# Designing a minibinder for GlcG

The target is Glc operon protein GlcG.

Target sequence: MQSKAVLSQNEVAQILLAARSEAQQQGWAVSIAVVDDGGHPLALERLDGCAPIGAYIATEKARSAALGRRETKGYEDMVNGGRTAFISAPLITSLEGGVPIVVEGQVVGAVGVSGVKAEQDAQVAKAGIAVL

Starting binder sequence: MSELERYLTPRQRRRFRRLRREYLAIFSPRLRRGFAVFLRALARRLRREGSRGLEAAARGAAEEYAREHGARALANLMFGIILEVLRD

Here is the predicted structure of the unmutated complex.
Amino acid sequence: MQSKAVLSQNEVAQILLAARSEAQQQGWAVSIAVVDDGGHPLALERLDGCAPIGAYIATEKARSAALGRRETKGYEDMVNGGRTAFISAPLITSLEGGVPIVVEGQVVGAVGVSGVKAEQDAQVAKAGIAVL
Amino acid sequence: MSELERYLTPRQRRRFRRLRREYLAIFSPRLRRGFAVFLRALARRLRREGSRGLEAAARGAAEEYAREHGARALANLMFGIILEVLRD
């Protein structure tokens, strides 16, 4: 039997605070989603100015990063590079902005961000994770 | 009473005290230490620079933190806390 860390409420709160702070300092209106390692929602915050669809997209990016155990940029690169059949993969949204949370070599959850450019979405997600 | 509070309006001071209490309740030991280091750098800049705006001093303290510790995300978080305190 193996063990894995589980994100606590306080860790989720730290992630959201740091990600929001990064987005606000850049002037980016985004949605920020945090999920557990199974892709189940732990928190969602939509900043003022972010279109409502951003909340749904951020959640899908987070789930995809958690279930796929990788940044969703990899999926976007795959599709953009010509592997369009991958669009049919279940539970995966091939849009950059989902970043897994790794603790001691294990994916314990993920952050998904949507609302600005793809690389900026990922930057916000990474800023949230970096304060752990 | 932190030295920073001398530079805040009564409303900003109440907001700072509330945010500090909330953040310290959820901060890891690493974040608590980083916040303490940041606040010391901010206080030093305020003493040295005199009547310069608090936002500029906080930006300088955050840039200093990022350079010395290689922790841009933490520096941005610390600066963001001060910006929230200063919001009208």
């Amino acid at each position: 039997m193996q063990s894995k860390a589980v994100l606590s409420q306080n860790e989720v709160a730290q992630i959201l605070l740091a990600a929001r702070s990064e987005a606000q300092q850049q002037g980016w209106a985004v949605s920020i989603a945090v999920v557990d390692d199974g892709g189940h929602p732990l928190a969602l915050e939509r900043l003022d100015g972010c279109a409502p669809i951003g909340a749904y997209i951020a959640t899908e990016k987070a789930r995809s990063a958690a279930l796929g155990r990788r940044e969703t940029k990899g999926y976007e690169d795959m599709v953009n590079g010509g592997r369009t059949a991958f669009i049919s993969a279940p539970l995966i949204t091939s849009l950059e902005g989902g970043v897994p949370i790794v603790v001691e070599g294990q994916v314990v959850g993920a952050v998904g961000v949507s609302g600005v450019k793809a690389e900026q979405d990922a930057q916000v997600a990474k800023a949230g994770i970096a304060v752990l | 009473m932190s030295e920073l509070e001398r530079y805040l309006t009564p409303r900003q001071r109440r907001r700072f005290r509330r945010l500090r209490r909330e953040y310290l309740a959820i901060f890891s030991p690493r974040l608590r230490r980083g916040f303490a280091v940041f606040l010391r750098a901010l206080a030093r800049r305020l003493r040295r620079e005199g009547s310069r705006g608090l936002e500029a001093a906080a930006r300088g303290a955050a840039e200093e933190y990022a350079r010395e510790h290689g922790a841009r995300a933490l520096a941005n978080l610390m600066f963001g806390i001060i910006l929230e305190v200063l919001r009208d």

All structures and binding outcomes here are computed predictions, not measurements.

## Candidate 1: S28Y

Our model suggests that S28Y greatly hinders recognition of the target. In the parent sequence, meaning the best design so far, S28 sits in a loop and grazes target Q14. With tyrosine there, the binder cannot be placed reliably, perhaps because the ring needs more room than the loop offers.

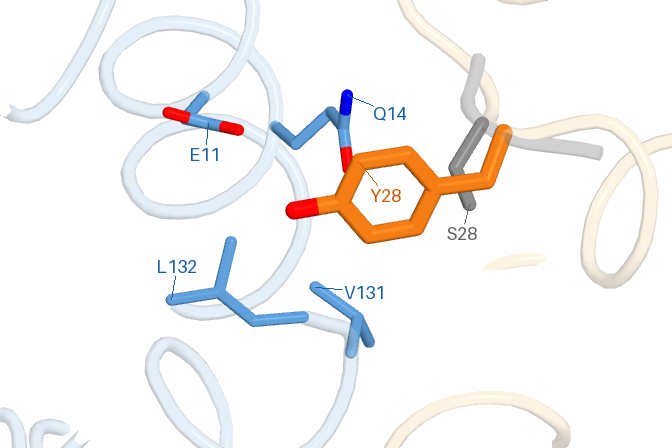
S28Y overlaid on the parent's pose, with the old side chain gray, the new one orange, and target E11, Q14, V131 and L132 blue. Throughout, dashed lines are the polar contacts of just the one model drawn; some don't hold up in repeat predictions, and the text doesn't count them.

## Candidate 2: E49A/G53L/A71H

Note that E49A/G53L/A71H leaves predicted affinity about as is. Binder positions 49 and 53 have no lasting target contact before or after. In a loop, H71 now brushes target A130 and V131, while binder L74 stops packing against that valine. These small changes may offset each other, and the parent sequence stays.

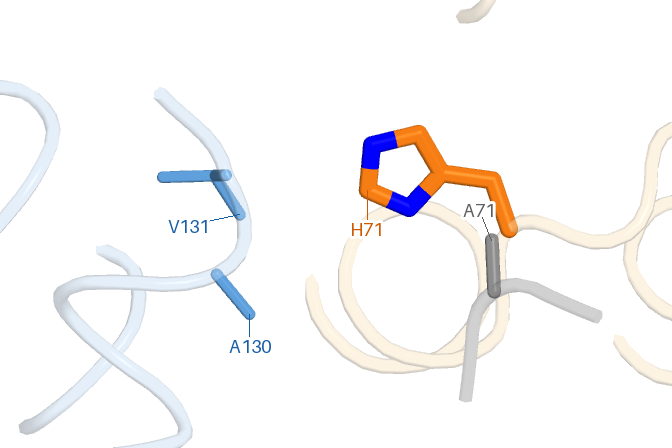
A71H beside target A130 and V131.

## Candidate 3: I26G/F27H

The model suggests that I26G/F27H leaves affinity far lower than before. Binder I26, in helix 2, packs against target N10 and A13 and makes a backbone hydrogen bond to target Q14. Its loop neighbor F27 covers target L17. Glycine has no side chain to pack and histidine is more polar, so lost hydrophobic contact may explain why no dependable complex emerges. Neither mutation can be blamed alone.

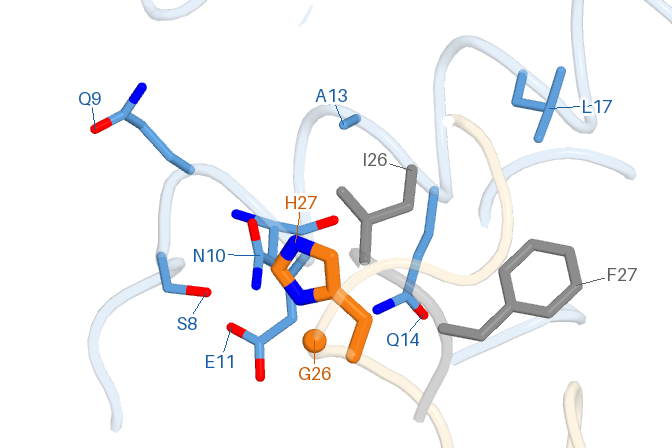
I26G/F27H overlaid on the parent's pose, with target N10, A13, Q14 and L17 among the residues drawn.

## Candidate 4: H69R/L77A

When H69R/L77A is introduced into the parent sequence, predicted binding declines sharply. Binder H69, in helix 4, has no regular target partner, whereas L77 in helix 5 rests on target L17 and A18. The mutant's placement is uncertain. Trimming the leucine probably leaves a hydrophobic gap, though H69R may contribute.

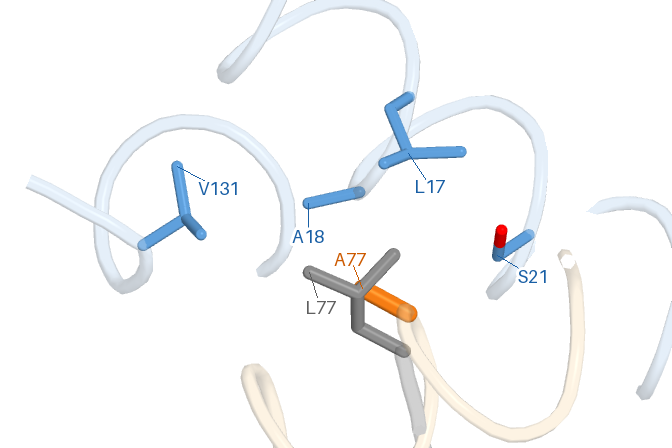
L77A with target L17, A18, S21 and V131.

## Candidate 5: N76R

Our model suggests that N76R enhances recognition of the target. In helix 5, binder N76 hydrogen-bonds to target E22 and makes a backbone hydrogen bond with target Q25. Arginine keeps the latter, adds another with target S21, and both packs against E22 and forms a salt bridge with it. A long, positive side chain appears well suited to this glutamate. N76R joins the parent sequence.

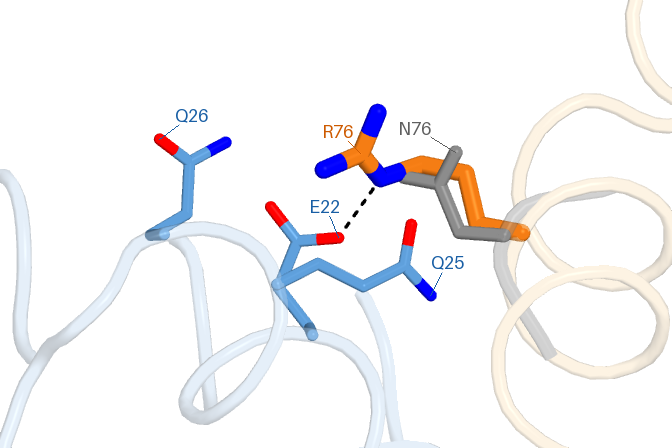
N76R with target E22, Q25 and Q26.

## Candidate 6: G80N

Note that G80N greatly weakens predicted affinity. Binder G80, in helix 5, lies just within reach of target S21 and Q25. Asparagine gains a hydrogen bond to the S21 backbone, but binder R76 loses its backbone hydrogen bonds with both residues. The added side chain may disturb the close approach of the helices, so glycine stays.

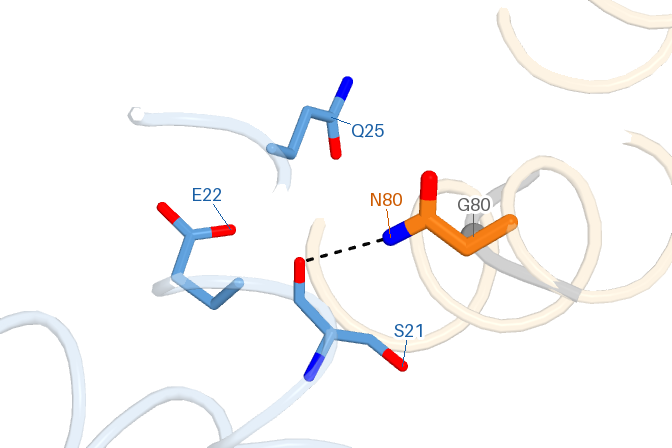
G80N with target S21, E22 and Q25.

## Candidate 7: R76M

The model suggests that R76M leaves affinity lower than before. Methionine preserves the backbone hydrogen bonds with target S21 and Q25 and leans on Q25, but gives up the packing and salt bridge with target E22. Since methionine is long but neutral, charge seems to be part of arginine's value. R76 is retained.

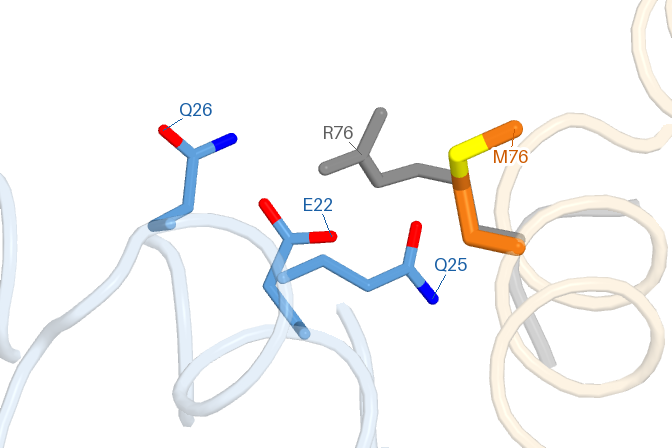
R76M with target E22, Q25 and Q26.

## Candidate 8: F79L

When F79L is introduced into the parent sequence, predicted binding holds roughly steady. Binder F79, in helix 5, packs against target Q25, which the smaller leucine only skims. Binder R76 also loses its backbone bond with target S21 and its packing on target E22, but keeps the salt bridge. The lost contacts appear dispensable, though F79L is not adopted.

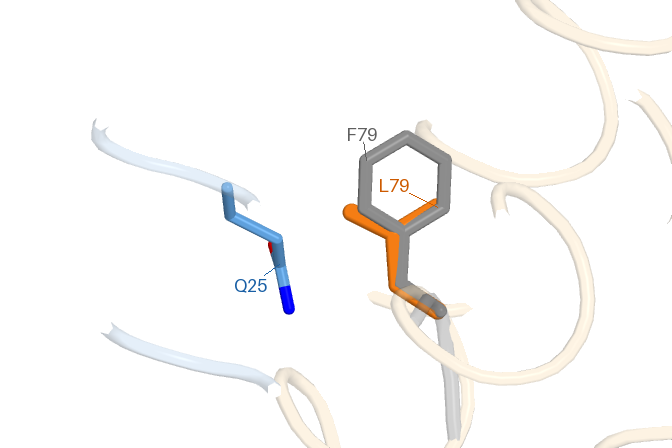
F79L beside target Q25.

## Candidate 9: G53A/M78F

Our model suggests that G53A/M78F enhances recognition of the target. Neither binder position, 53 in a loop or 78 in helix 5, engages the target consistently before or after, and binder R76 loses its backbone bond with target S21. The contacts do not explain the gain. Alanine might stiffen the loop, or phenylalanine might improve internal packing. Both mutations are carried forward.

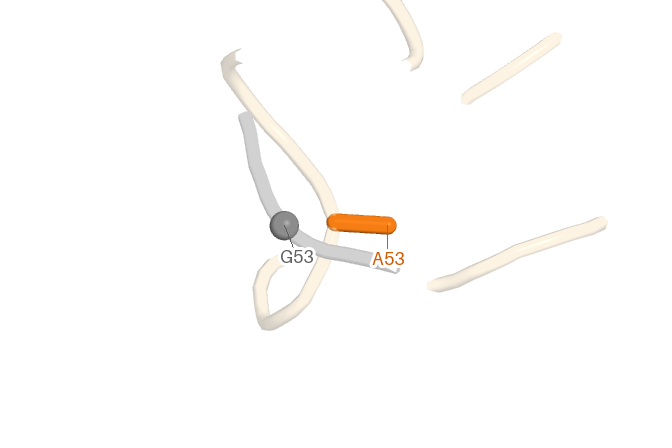
G53A, with no target residue near enough to draw.

## Candidate 10: F27Q/R30K/G80N

Note that F27Q/R30K/G80N severely weakens predicted affinity. Binder position 27 trades packing on target L17 for a backbone hydrogen bond with target N10. In helix 3, binder R30 hydrogen-bonds to the backbone of target L132, whereas lysine merely grazes target Q14, V131 and L132. Binder N80 presses on target Q25.

Elsewhere, binder E22 gains a salt bridge with target R20 and binder I26 reaches target L17, but the backbone bonds from binder I26 to target Q14 and binder R76 to target Q25 disappear. G80N is already unfavorable alone, so the cost of the other mutations is unclear.

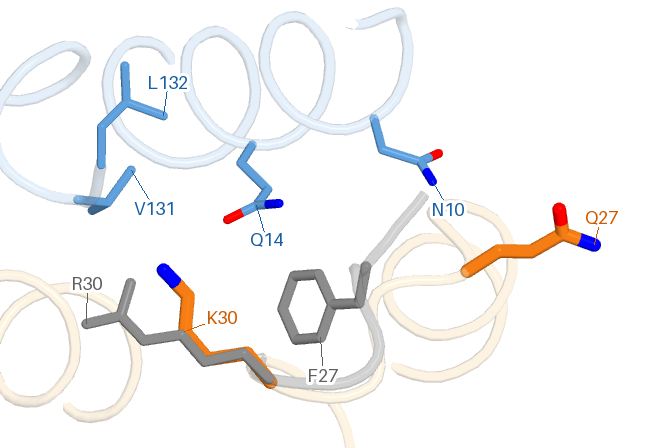
R30K and F27Q, with the old binder overlaid on the new pose, beside target N10, Q14, V131 and L132.

## Candidate 11: L19I/Y23V/E55R

The model suggests that L19I/Y23V/E55R leaves affinity higher than before. In helix 2, binder V23 packs against target L17, as tyrosine does. Binder positions 19, in the same helix, and 55, in helix 4, remain without lasting target contact. Binder L77 gains packing on target A18, so the compact valine may allow a closer fit, although its effect is not isolated. All three mutations enter the parent sequence.

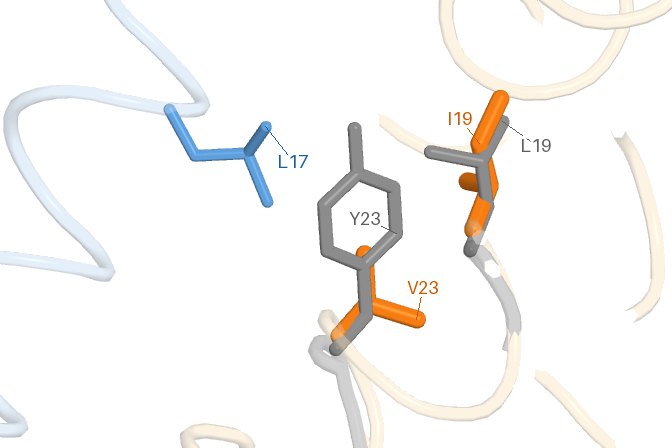
Y23V and L19I with target L17.

## Candidate 12: R30F/A73V/R76Q

When R30F/A73V/R76Q is introduced into the parent sequence, predicted binding declines steeply. No reliable arrangement emerges, so we reason from the parent's contacts. Phenylalanine cannot reproduce the hydrogen bonds from binder R30 to the backbone of target V131 and L132. Valine adds bulk where binder A73, in helix 5, meets target A130, and neutral Q76 cannot form a salt bridge with target E22. Any of these could contribute.

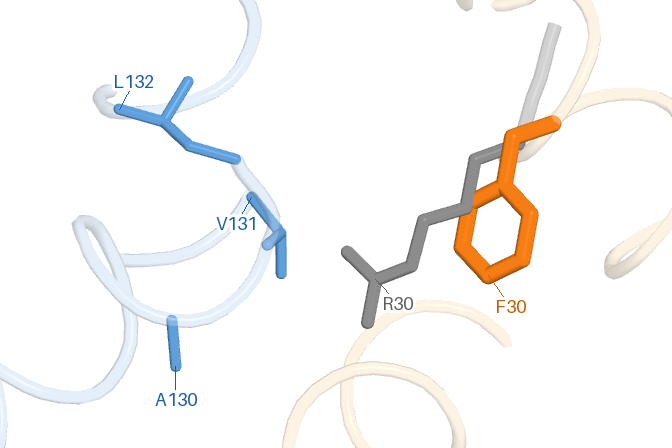
R30F overlaid on the parent's pose, with target A130, V131 and L132.

## Candidate 13: V23W/F79L

Our model suggests that V23W/F79L strongly hinders recognition of the target. Binder W23 still packs against target L17, and position 79 only skims target Q25 either way, but binder L83 in helix 5 loses its hold on Q25. Because F79L alone is about neutral in an earlier parent, the bulky tryptophan is the likelier cause, perhaps by shifting how the binder sits.

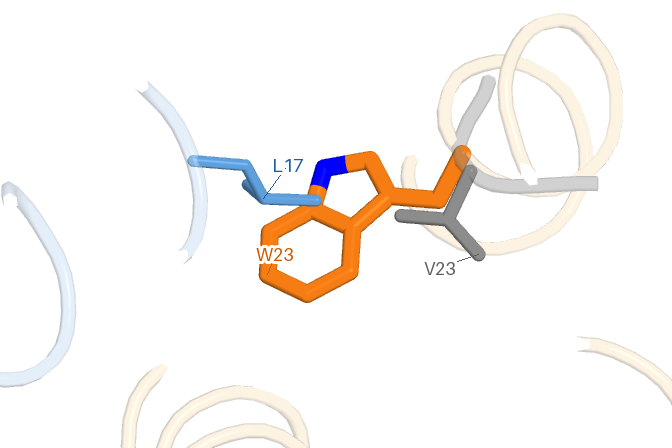
V23W beside target L17.

## Candidate 14: G80T

Note that G80T greatly weakens predicted affinity. Threonine turns glycine's faint contacts into packing on target S21 and a hydrogen bond to target Q25. Binder R30, L31 and A73 also gain contacts with target A130, V131 and A127, respectively. However, binder V23, A73 and L77 lose their respective packing on target L17, A130 and A18. As with asparagine, a side chain here seems to gain local contacts at the expense of the wider fit.

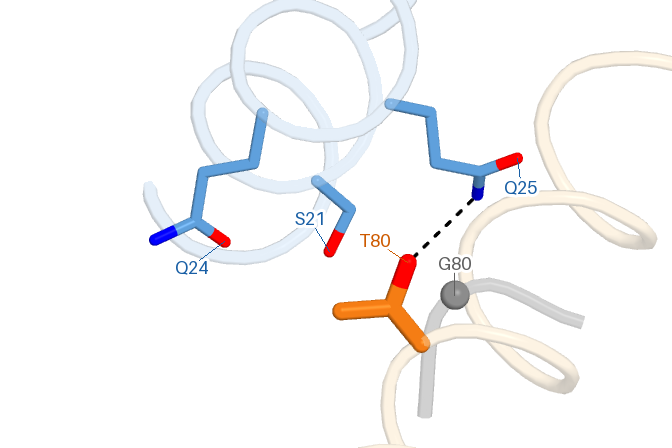
G80T with target S21, Q24 and Q25.

## Candidate 15: I26S

The model suggests that I26S leaves affinity far lower than before. Binder I26 packs against target A13 and makes a backbone hydrogen bond with target Q14, while the serine mutant has no trustworthy placement. Serine offers the same backbone groups, so this single mutation points to the importance of isoleucine's hydrophobic side chain.

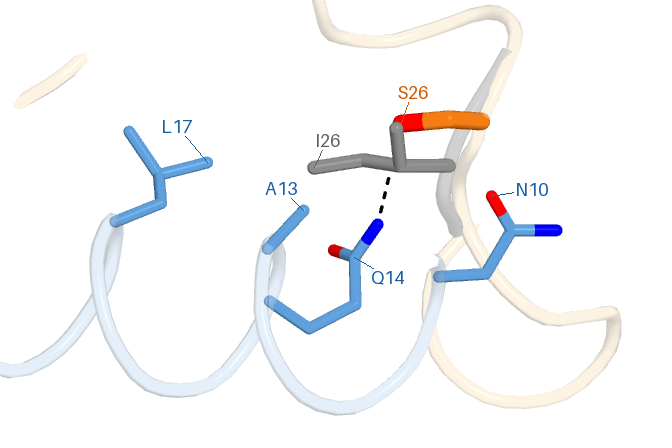
I26S with target N10, A13, Q14 and L17.

## Candidate 16: A53L/R76N

When A53L/R76N is introduced into the parent sequence, predicted binding declines sharply. Binder position 53 still has no regular target partner. Binder N76 keeps the backbone bond with target Q25 but forfeits the salt bridge with target E22. That loss is the likely cause, in line with candidates 5 and 7, although A53L may add to it.

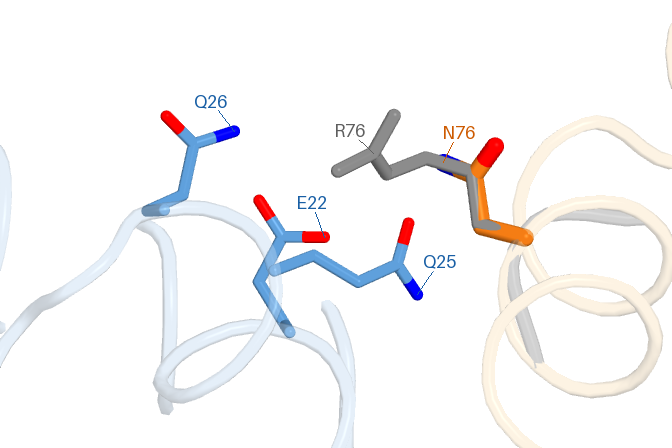
R76N with target E22, Q25 and Q26.

## The final design

The best design is candidate 11, which carries L19I/Y23V/G53A/E55R/N76R/M78F and is predicted to bind far better than the starting sequence.

Final binder sequence: MSELERYLTPRQRRRFRRIRREVLAIFSPRLRRGFAVFLRALARRLRREGSRALRAAARGAAEEYAREHGARALARLFFGIILEVLRD

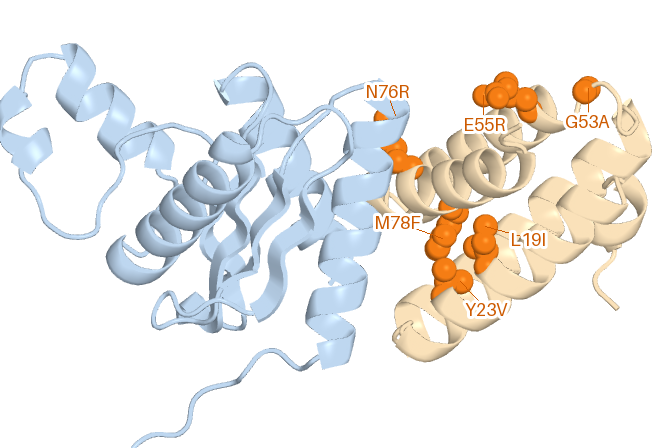
The final complex, with the target pale blue, the binder pale orange, and side chains that differ from the start as orange spheres.

## What GlcG wants from a binder

The predictions favor hydrophobic cover for target A13, L17, A18 and V131. Binder I26 meets A13, V23 and F27 meet L17, L74 meets V131, and L77 spans L17, A18 and V131. The evidence is clearest for I26, since positions 23, 27 and 77 change only alongside others. Compact valine appears sufficient at 23. Binder L31 and L83 add packing on target Q14 and Q25, although they, like L74, are never mutated.

Around this patch, the predictions favor arginine at binder position 76 to pair with target E22, and glycine at 80 opposite target S21 and Q25. More tentatively, they favor R30 for hydrogen bonding to the backbone of target V131 and L132, and a small A73 against target A130.

They argue against a small polar residue at binder position 26, neutral replacements at 76, asparagine or threonine at 80, tyrosine at 28 and probably tryptophan at 23. A new contact seems worth having only when the rest of the interface keeps its fit.